A binder for this site on the calponin-homology domain of rat Filamin-C faced a mixed chemical problem. A tryptophan and a proline-containing loop offered nonpolar surface to cover, while nearby acids, amides and lysines needed either water or polar partners.

The target sequence was: QTPKQRLLGWIQNKVPQLPITNFNRDWQDGKALGALVDNCAPGLCPDWEAWDPNQPVQNAREAMQQADDWLGVPQVIAPEEIVDPNVDEHSVMTYLSQFPKAKL

The starting design, a 90-residue helical minibinder, was: HLSKEEQLAEHLAELRRRRDAFVAVEREQIRELREAKARVAESRELSEAEKERERRRIKGKADAIIAPHEKADREDERELEEFERRLAAQ

In silico complex, binder last:
């Protein structure tokens, strides 16, 4: 099992509400980030299901800020980068790989 | 006779049910701490030293909620993995 497959498996266990199979398209509305953050600690992004998918930078910014503030996940990429359809998949993986390693 | 897939789905549903009431309490507690942090940041009455002390206090309370939640998630993951292994051995 590759590192990519292990990370996707971990994410899918954390976010059973959404099908997450990649590190680009499935993250581009910012709502999967909100879901991940809230499922790591319920209440950090309590309204993520109601977030507007047409506000992807706002959604990503909120989720990434809460993960930084409360879960110690460093914002190694910008919210504008993670929602960009041309984003480097490895940059997204680098950021998301911080979540299984986060200390409380 | 439930299929292996149906047995897994039922087990996942049971894990979720056990967590729902617990998660609701945590969600409210974390919301209150987020609001408290915002009030500290916006205070005109607290010195910077007092704000820093309050931020640390609030973070400590949040850590006491979040760490057990993450531990419970890891335990659920292990329980699910064990259940899947038992189904594969049938």
């Amino acid at each position: 099992q590759t590192p990519k497959q292990r990370l996707l498996g971990w994410i899918q266990n954390k976010v059973p509400q959404l099908p997450i199979t990649n590190f680009n398209r499935d993250w581009q509305d910012g709502k999967a980030l909100g879901a991940l953050v809230d499922n790591c600690a319920p209440g950090l992004c309590p309204d993520w299901e109601a977030w507007d998918p047409n506000q992807p930078v706002q959604n990503a910014r909120e989720a990434m800020q809460q993960a930084d503030d409360w879960l110690g996940v460093p914002q190694v990429i910008a919210p504008e980068e993670i929602v960009d359809p041309n984003v480097d998949e490895h940059s997204v993986m680098t950021y998301l790989s911080q979540f299984p390693k986060a200390k409380l | 006779h439930l299929s292996k897939e149906e047995q897994l789905a039922e087990h996942l549903a049971e894990l979720r049910r056990r967590r729902d009431a617990f998660v609701a309490v945590e969600r409210e507690q974390i919301r209150e701490l987020r609001e408290a942090k915002a009030r500290v940041a916006e205070s005109r009455e607290l010195s910077e030293a007092e704000k820093e002390r309050e931020r640390r206090r609030i973070k400590g309370k949040a850590d006491a909620i979040i760490a057990p939640h993450e531990k419970a998630d890891r335990e659920d993951e292990r329980e699910l993995e064990e259940f899947e292994r038992r189904l594969a051995a049938q």

Every structure and binding outcome here was a prediction, with no experimental measurement behind it.

In the starting model, Val23, Arg27 and Ile30 of the binder's first helix covered the target loop from Ala41 to Leu44, while Arg34 and Lys37 reached target Trp70 and neighbouring acids. The second helix ran past Trp70 toward target Lys14. Each candidate carried substitutions in the best binder so far, called the parent sequence.

The first candidate, Ala62Leu, enlarged a second-helix residue that rested against target Trp70. It was predicted to bind far more weakly. No reliable bound arrangement emerged, which suggested that a space suited to a methyl group could not take leucine.

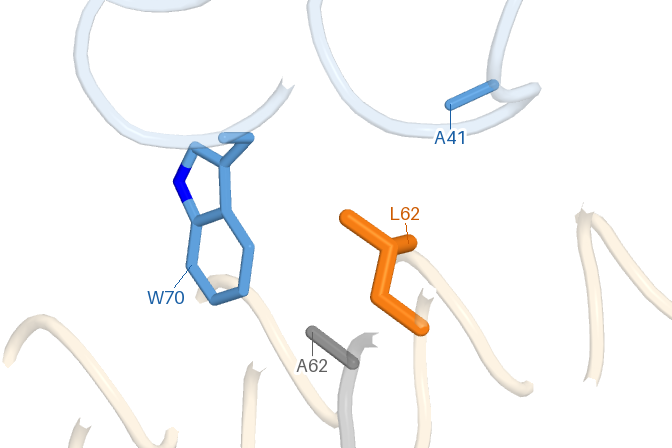
Ala62Leu is shown with the old side chain in gray, the new one in orange, and target Ala41 and Trp70 in blue. Here and below, any dashes link polar atoms that lie close in one sampled model; some don't hold up in repeat predictions, and the text doesn't count them.

Arg17Glu/Arg19Lys changed two first-helix residues that had no lasting contact with the target. The pair was expected to help and entered the parent sequence. Neither new residue engaged the target, but binder Leu33 now met target Trp70, while binder His69 lost its hydrogen bond to the backbone of target Asn39. These shifts did not explain the gain, and neither substitution could be credited alone.

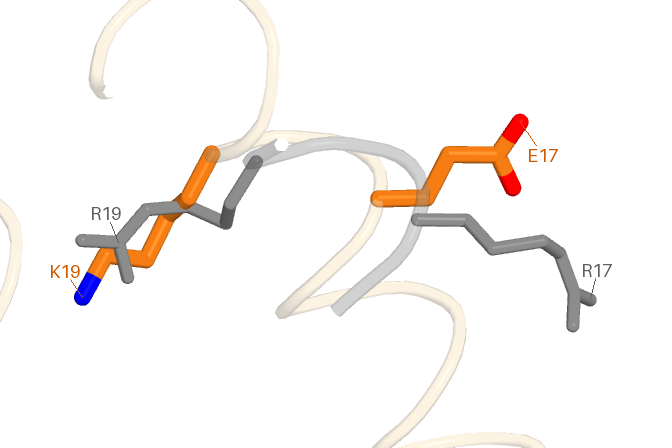
Arg17Glu and Arg19Lys are shown, with no target residue near enough to draw.

Glu26Gln removed the charge from a first-helix side chain lying against target Pro42. This was predicted to weaken binding greatly. Glutamine still touched Pro42, so the contacts offered no explanation, although the lost charge may have mattered within this arginine-rich helix.

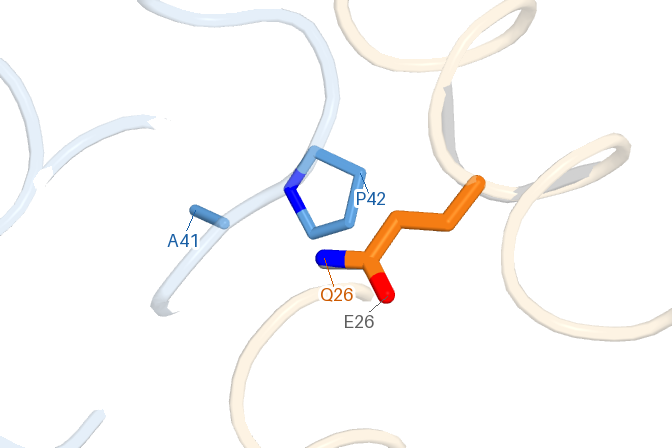
Glu26Gln is shown beside target Ala41 and Pro42.

Glu26His/Arg74Tyr altered that same neighbour of target Pro42, along with a second-helix arginine that hydrogen-bonded to the backbone of target Pro100. The combination was expected to hurt. Histidine only grazed Pro42, and tyrosine lay against target Ala102 without the hydrogen bond. Binder Glu70 gained contact with target Lys101, while binder Leu33 left target Trp70. Either substitution could have been responsible.

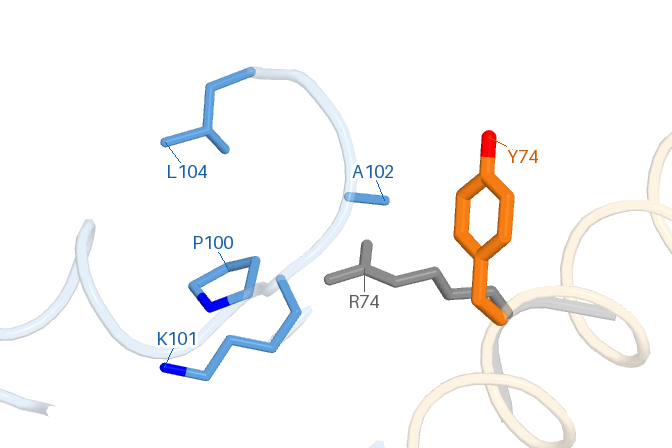
Arg74Tyr is shown with target Pro100, Lys101, Ala102 and Leu104.

In Leu33Ile/Arg74Met, the original leucine touched target Trp70 and the arginine bonded to the backbone of target Pro100. Much weaker binding was predicted, and the binder could not be placed with confidence. Isoleucine branches closer to the backbone than leucine, and methionine's side chain cannot donate a hydrogen bond, so both were plausible causes.

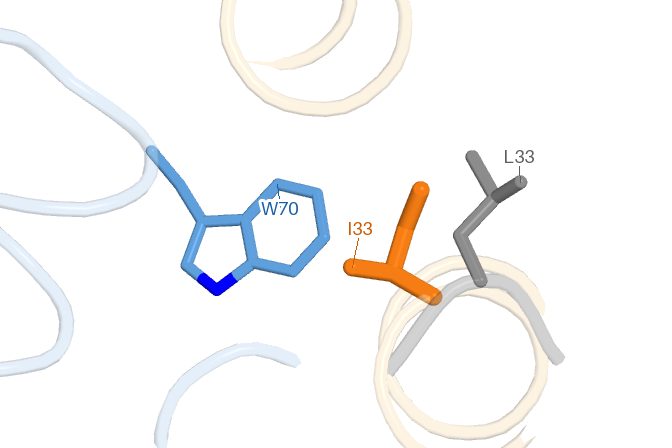
Leu33Ile is laid onto the parent's pose beside target Trp70.

Arg27Tyr put an aromatic ring where a first-helix arginine lay across target Pro42. It was predicted to be very harmful, leaving no dependable model of the complex. The rigid ring probably could not follow the loop as the flexible arginine had, and the missing charge may also have counted.

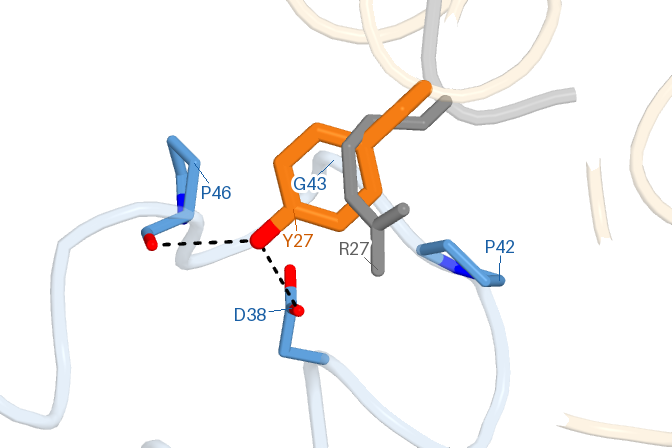
Arg27Tyr is shown with target Asp38, Pro42, Gly43 and Pro46.

Ile66Leu reshaped a second-helix side chain seated against target Ala41 and Leu71. This candidate was predicted to bind much more weakly. Leucine kept Ala41 but exchanged Leu71 for target Leu104. First-helix contacts shifted too, with binder Arg34 moving its hydrogen bond from the backbone of target Gly43 to that of Leu44. The site apparently distinguished shapes even between equally sized nonpolar residues.

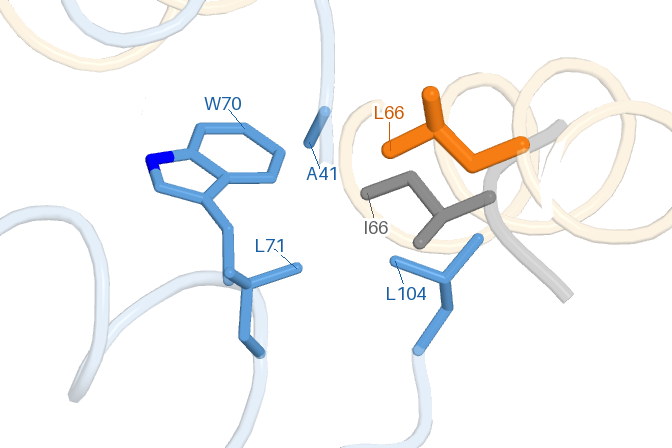
Ile66Leu is shown among target Ala41, Trp70, Leu71 and Leu104.

Lys59Phe replaced a second-helix lysine that leaned on target Trp70. The substitution was expected to hurt considerably. Phenylalanine also touched Trp70, leaving the cause unclear. One possibility was the loss of positive charge near target Asp69.

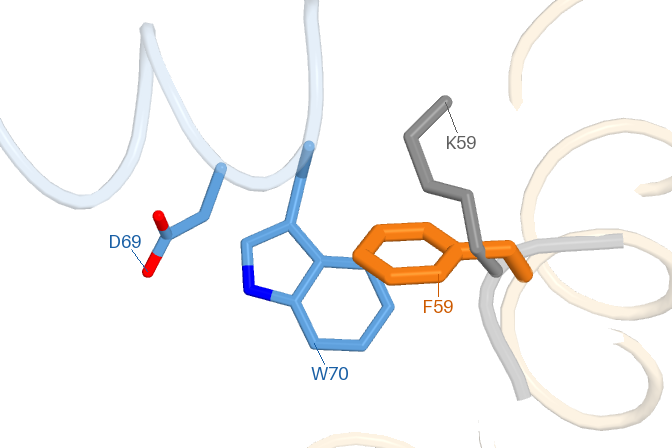
Lys59Phe is shown beside target Asp69 and Trp70.

Ile30Val/Asp73Ser shortened both the isoleucine covering target Ala41, Gly43 and Leu44 and the aspartate that formed a salt bridge with target Lys14. Together they were predicted to weaken binding sharply, and no trustworthy placement was found. Poorer loop coverage, loss of the charge pair, or both might have been to blame.

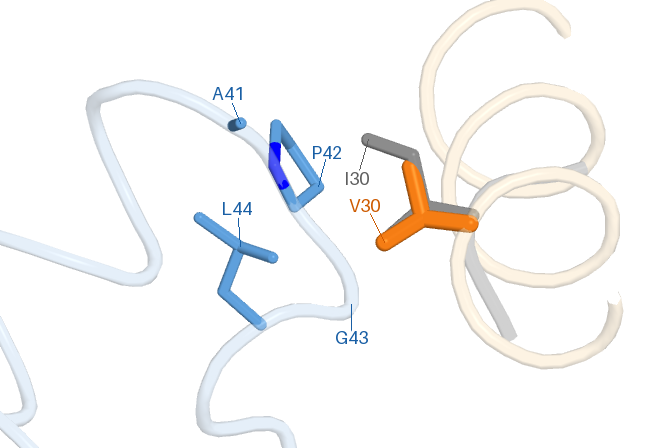
Ile30Val is shown against target Ala41, Pro42, Gly43 and Leu44.

Pro68Ala changed a second-helix residue with no persistent target contact. The candidate was predicted to bind more tightly and became the parent sequence. Alanine also stayed clear of the target, but binder His69 regained its bond to the backbone of target Asn39, while binder Glu26 and Leu33 lost their contacts. Proline lacks the backbone hydrogen that a helix uses for bonding, so alanine likely gave a more regular helix beside His69.

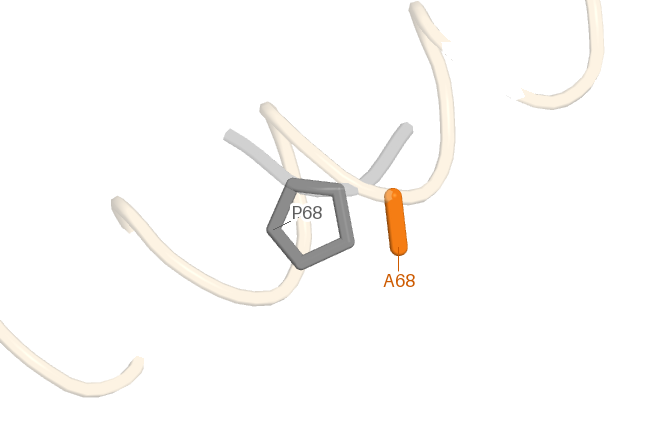
Pro68Ala is shown, with no target residue within drawing range.

Ile66Leu/Ala89Arg changed the isoleucine touching target Ala41 and Leu71, plus an alanine near the binder's end that had no stable contact. The pair was predicted to be strongly harmful. Leucine again lost Leu71, and arginine found no partner. Binder Glu26 and Leu33 regained contacts, but binder His69 and Glu77 lost hydrogen bonds to target Asn39 and Asn13, respectively. Its earlier result made Ile66Leu the likelier cause.

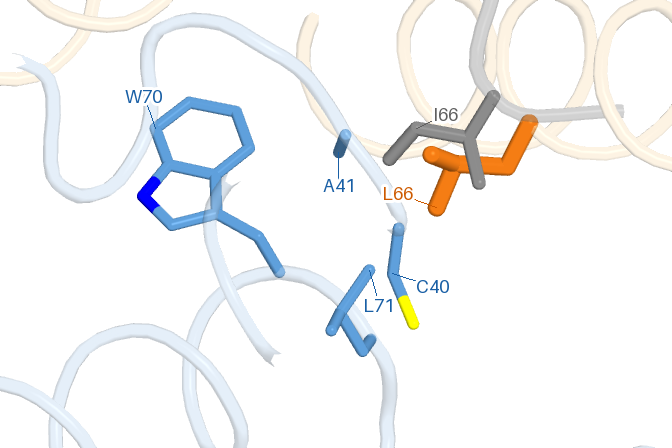
Ile66Leu is shown with target Cys40, Ala41, Trp70 and Leu71.

Asp63Glu lengthened a second-helix acid that only brushed target Trp70. It was predicted to weaken binding. Glutamate made no consistent contact, and binder Leu33 returned to Trp70. Such small changes gave no clear reason for the loss.

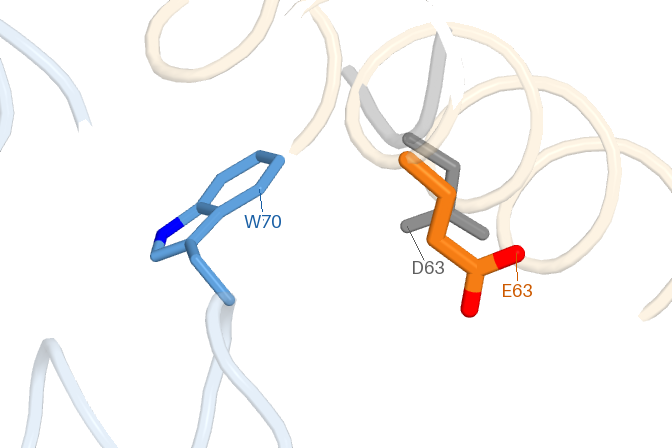
Asp63Glu is shown near target Trp70.

Glu77Leu placed a nonpolar residue where a second-helix glutamate hydrogen-bonded to target Asn13. This was predicted to strengthen binding, and it was carried into the parent sequence. Leucine scarcely reached Asn13, so new packing was an unlikely explanation. Perhaps the exposed hydrogen bond had been worth little, and leucine helped by favoring the helix or removing a charge.

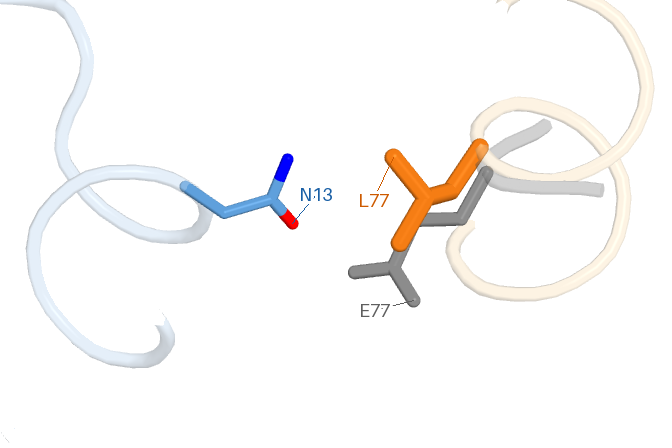
Glu77Leu is shown beside target Asn13.

Lys37Glu reversed the charge of a first-helix residue that paired with target Asp69 and lay along target Trp70. The prediction was for far weaker binding. The Trp70 contact survived but the salt bridge did not, and attraction to Asp69 had presumably turned into repulsion.

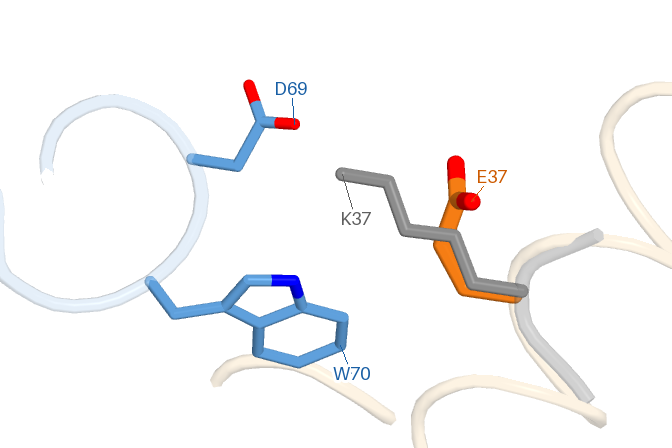
Lys37Glu is shown with target Asp69 and Trp70.

Asp63Glu/Asp73Glu lengthened two acids, the former now without a regular contact and the latter paired with target Lys14. The candidate was expected to bind more weakly. Binder Glu73 kept the salt bridge, Glu63 remained unengaged, and Leu33 again met target Trp70. Asp63Glu had been unfavorable alone, so it might have accounted for this result too.

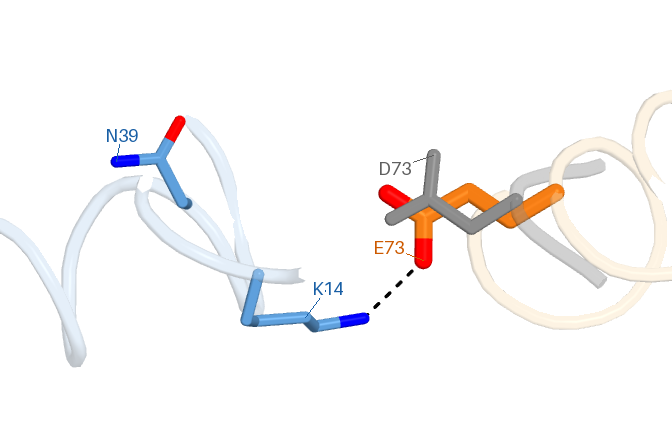
Asp73Glu is shown with target Lys14 and Asn39.

Arg27Ile/Leu77Ile replaced an arginine that, in this parent, both touched target Pro42 and formed a salt bridge with target Asp38, along with the leucine skimming target Asn13. The pair was expected to hurt badly. Binder Ile27 retained Pro42, joined there by Glu26, but the salt bridge disappeared and Ile77 made no lasting contact. Losing arginine was a plausible cause, consistent with Arg27Tyr, although isoleucine's lower helix preference could have mattered at both positions.

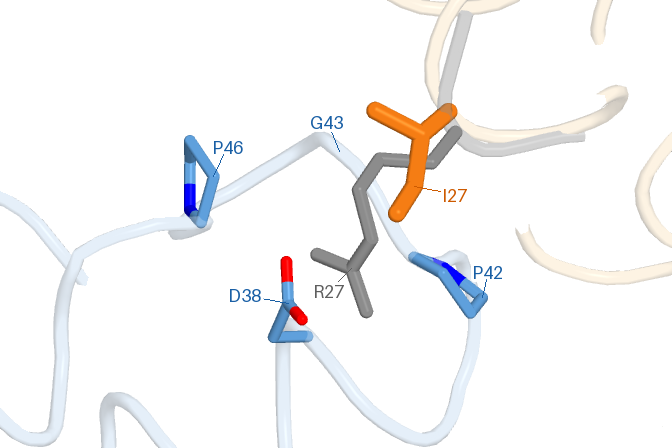
Arg27Ile is shown with target Asp38, Pro42, Gly43 and Pro46.

Asp73Gln exchanged the acidic partner of target Lys14 for a neutral amide. It was predicted to be harmful. Glutamine hydrogen-bonded to Lys14 and to the backbone of target Asn39, but these bonds apparently did not make up for the salt bridge.

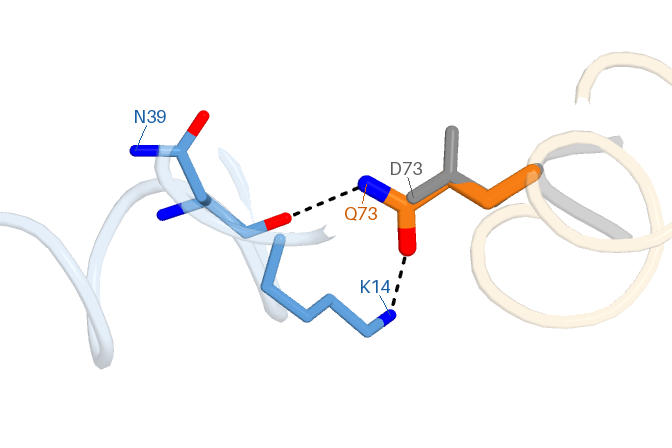
Asp73Gln is shown beside target Lys14 and Asn39.

The best design overall carried Arg17Glu/Arg19Lys/Pro68Ala/Glu77Leu. It had a confidently modelled interface and was predicted to bind far more tightly than the starting design.

Its sequence was: HLSKEEQLAEHLAELRERKDAFVAVEREQIRELREAKARVAESRELSEAEKERERRRIKGKADAIIAAHEKADREDLRELEEFERRLAAQ

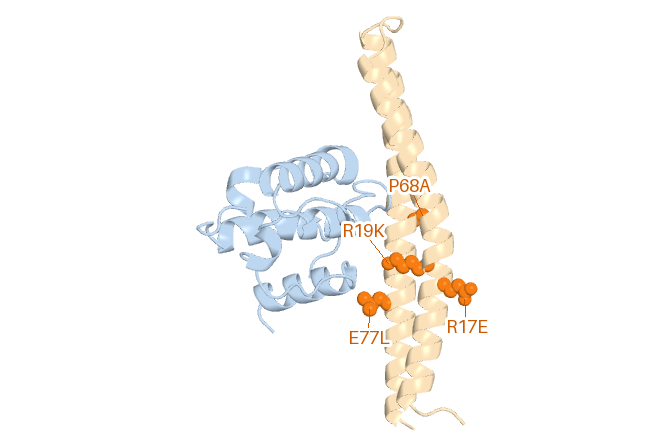
The final complex is shown with the target in pale blue, the binder in pale orange, and side chains that differ from the start as orange spheres.

The predictions favored a closely fitted nonpolar centre, with binder Val23 and Ile30 on the target loop, Ile58 and a small Ala62 against target Trp70, and isoleucine at binder position 66 against target Ala41 and Leu71. Around it they favored complementary charges, pairing binder Arg27, Lys37 and Asp73 with target Asp38, Asp69 and Lys14, respectively. Binder Arg34 linked target Gly43, Glu62 and Gln66, and binder His69 bonded to target Asn39, although these two, like Val23 and Ile58, were never varied.

The changes to avoid in the binder were added bulk at position 62, altered branching at 66, aromatic rings at 27 or 59, a longer acid at 63, and loss of the original charge at 26, 37 or 73. The predicted gains lay outside the centre, in the paired changes at 17 and 19, alanine in place of the helical proline at 68, and leucine at the rim position 77.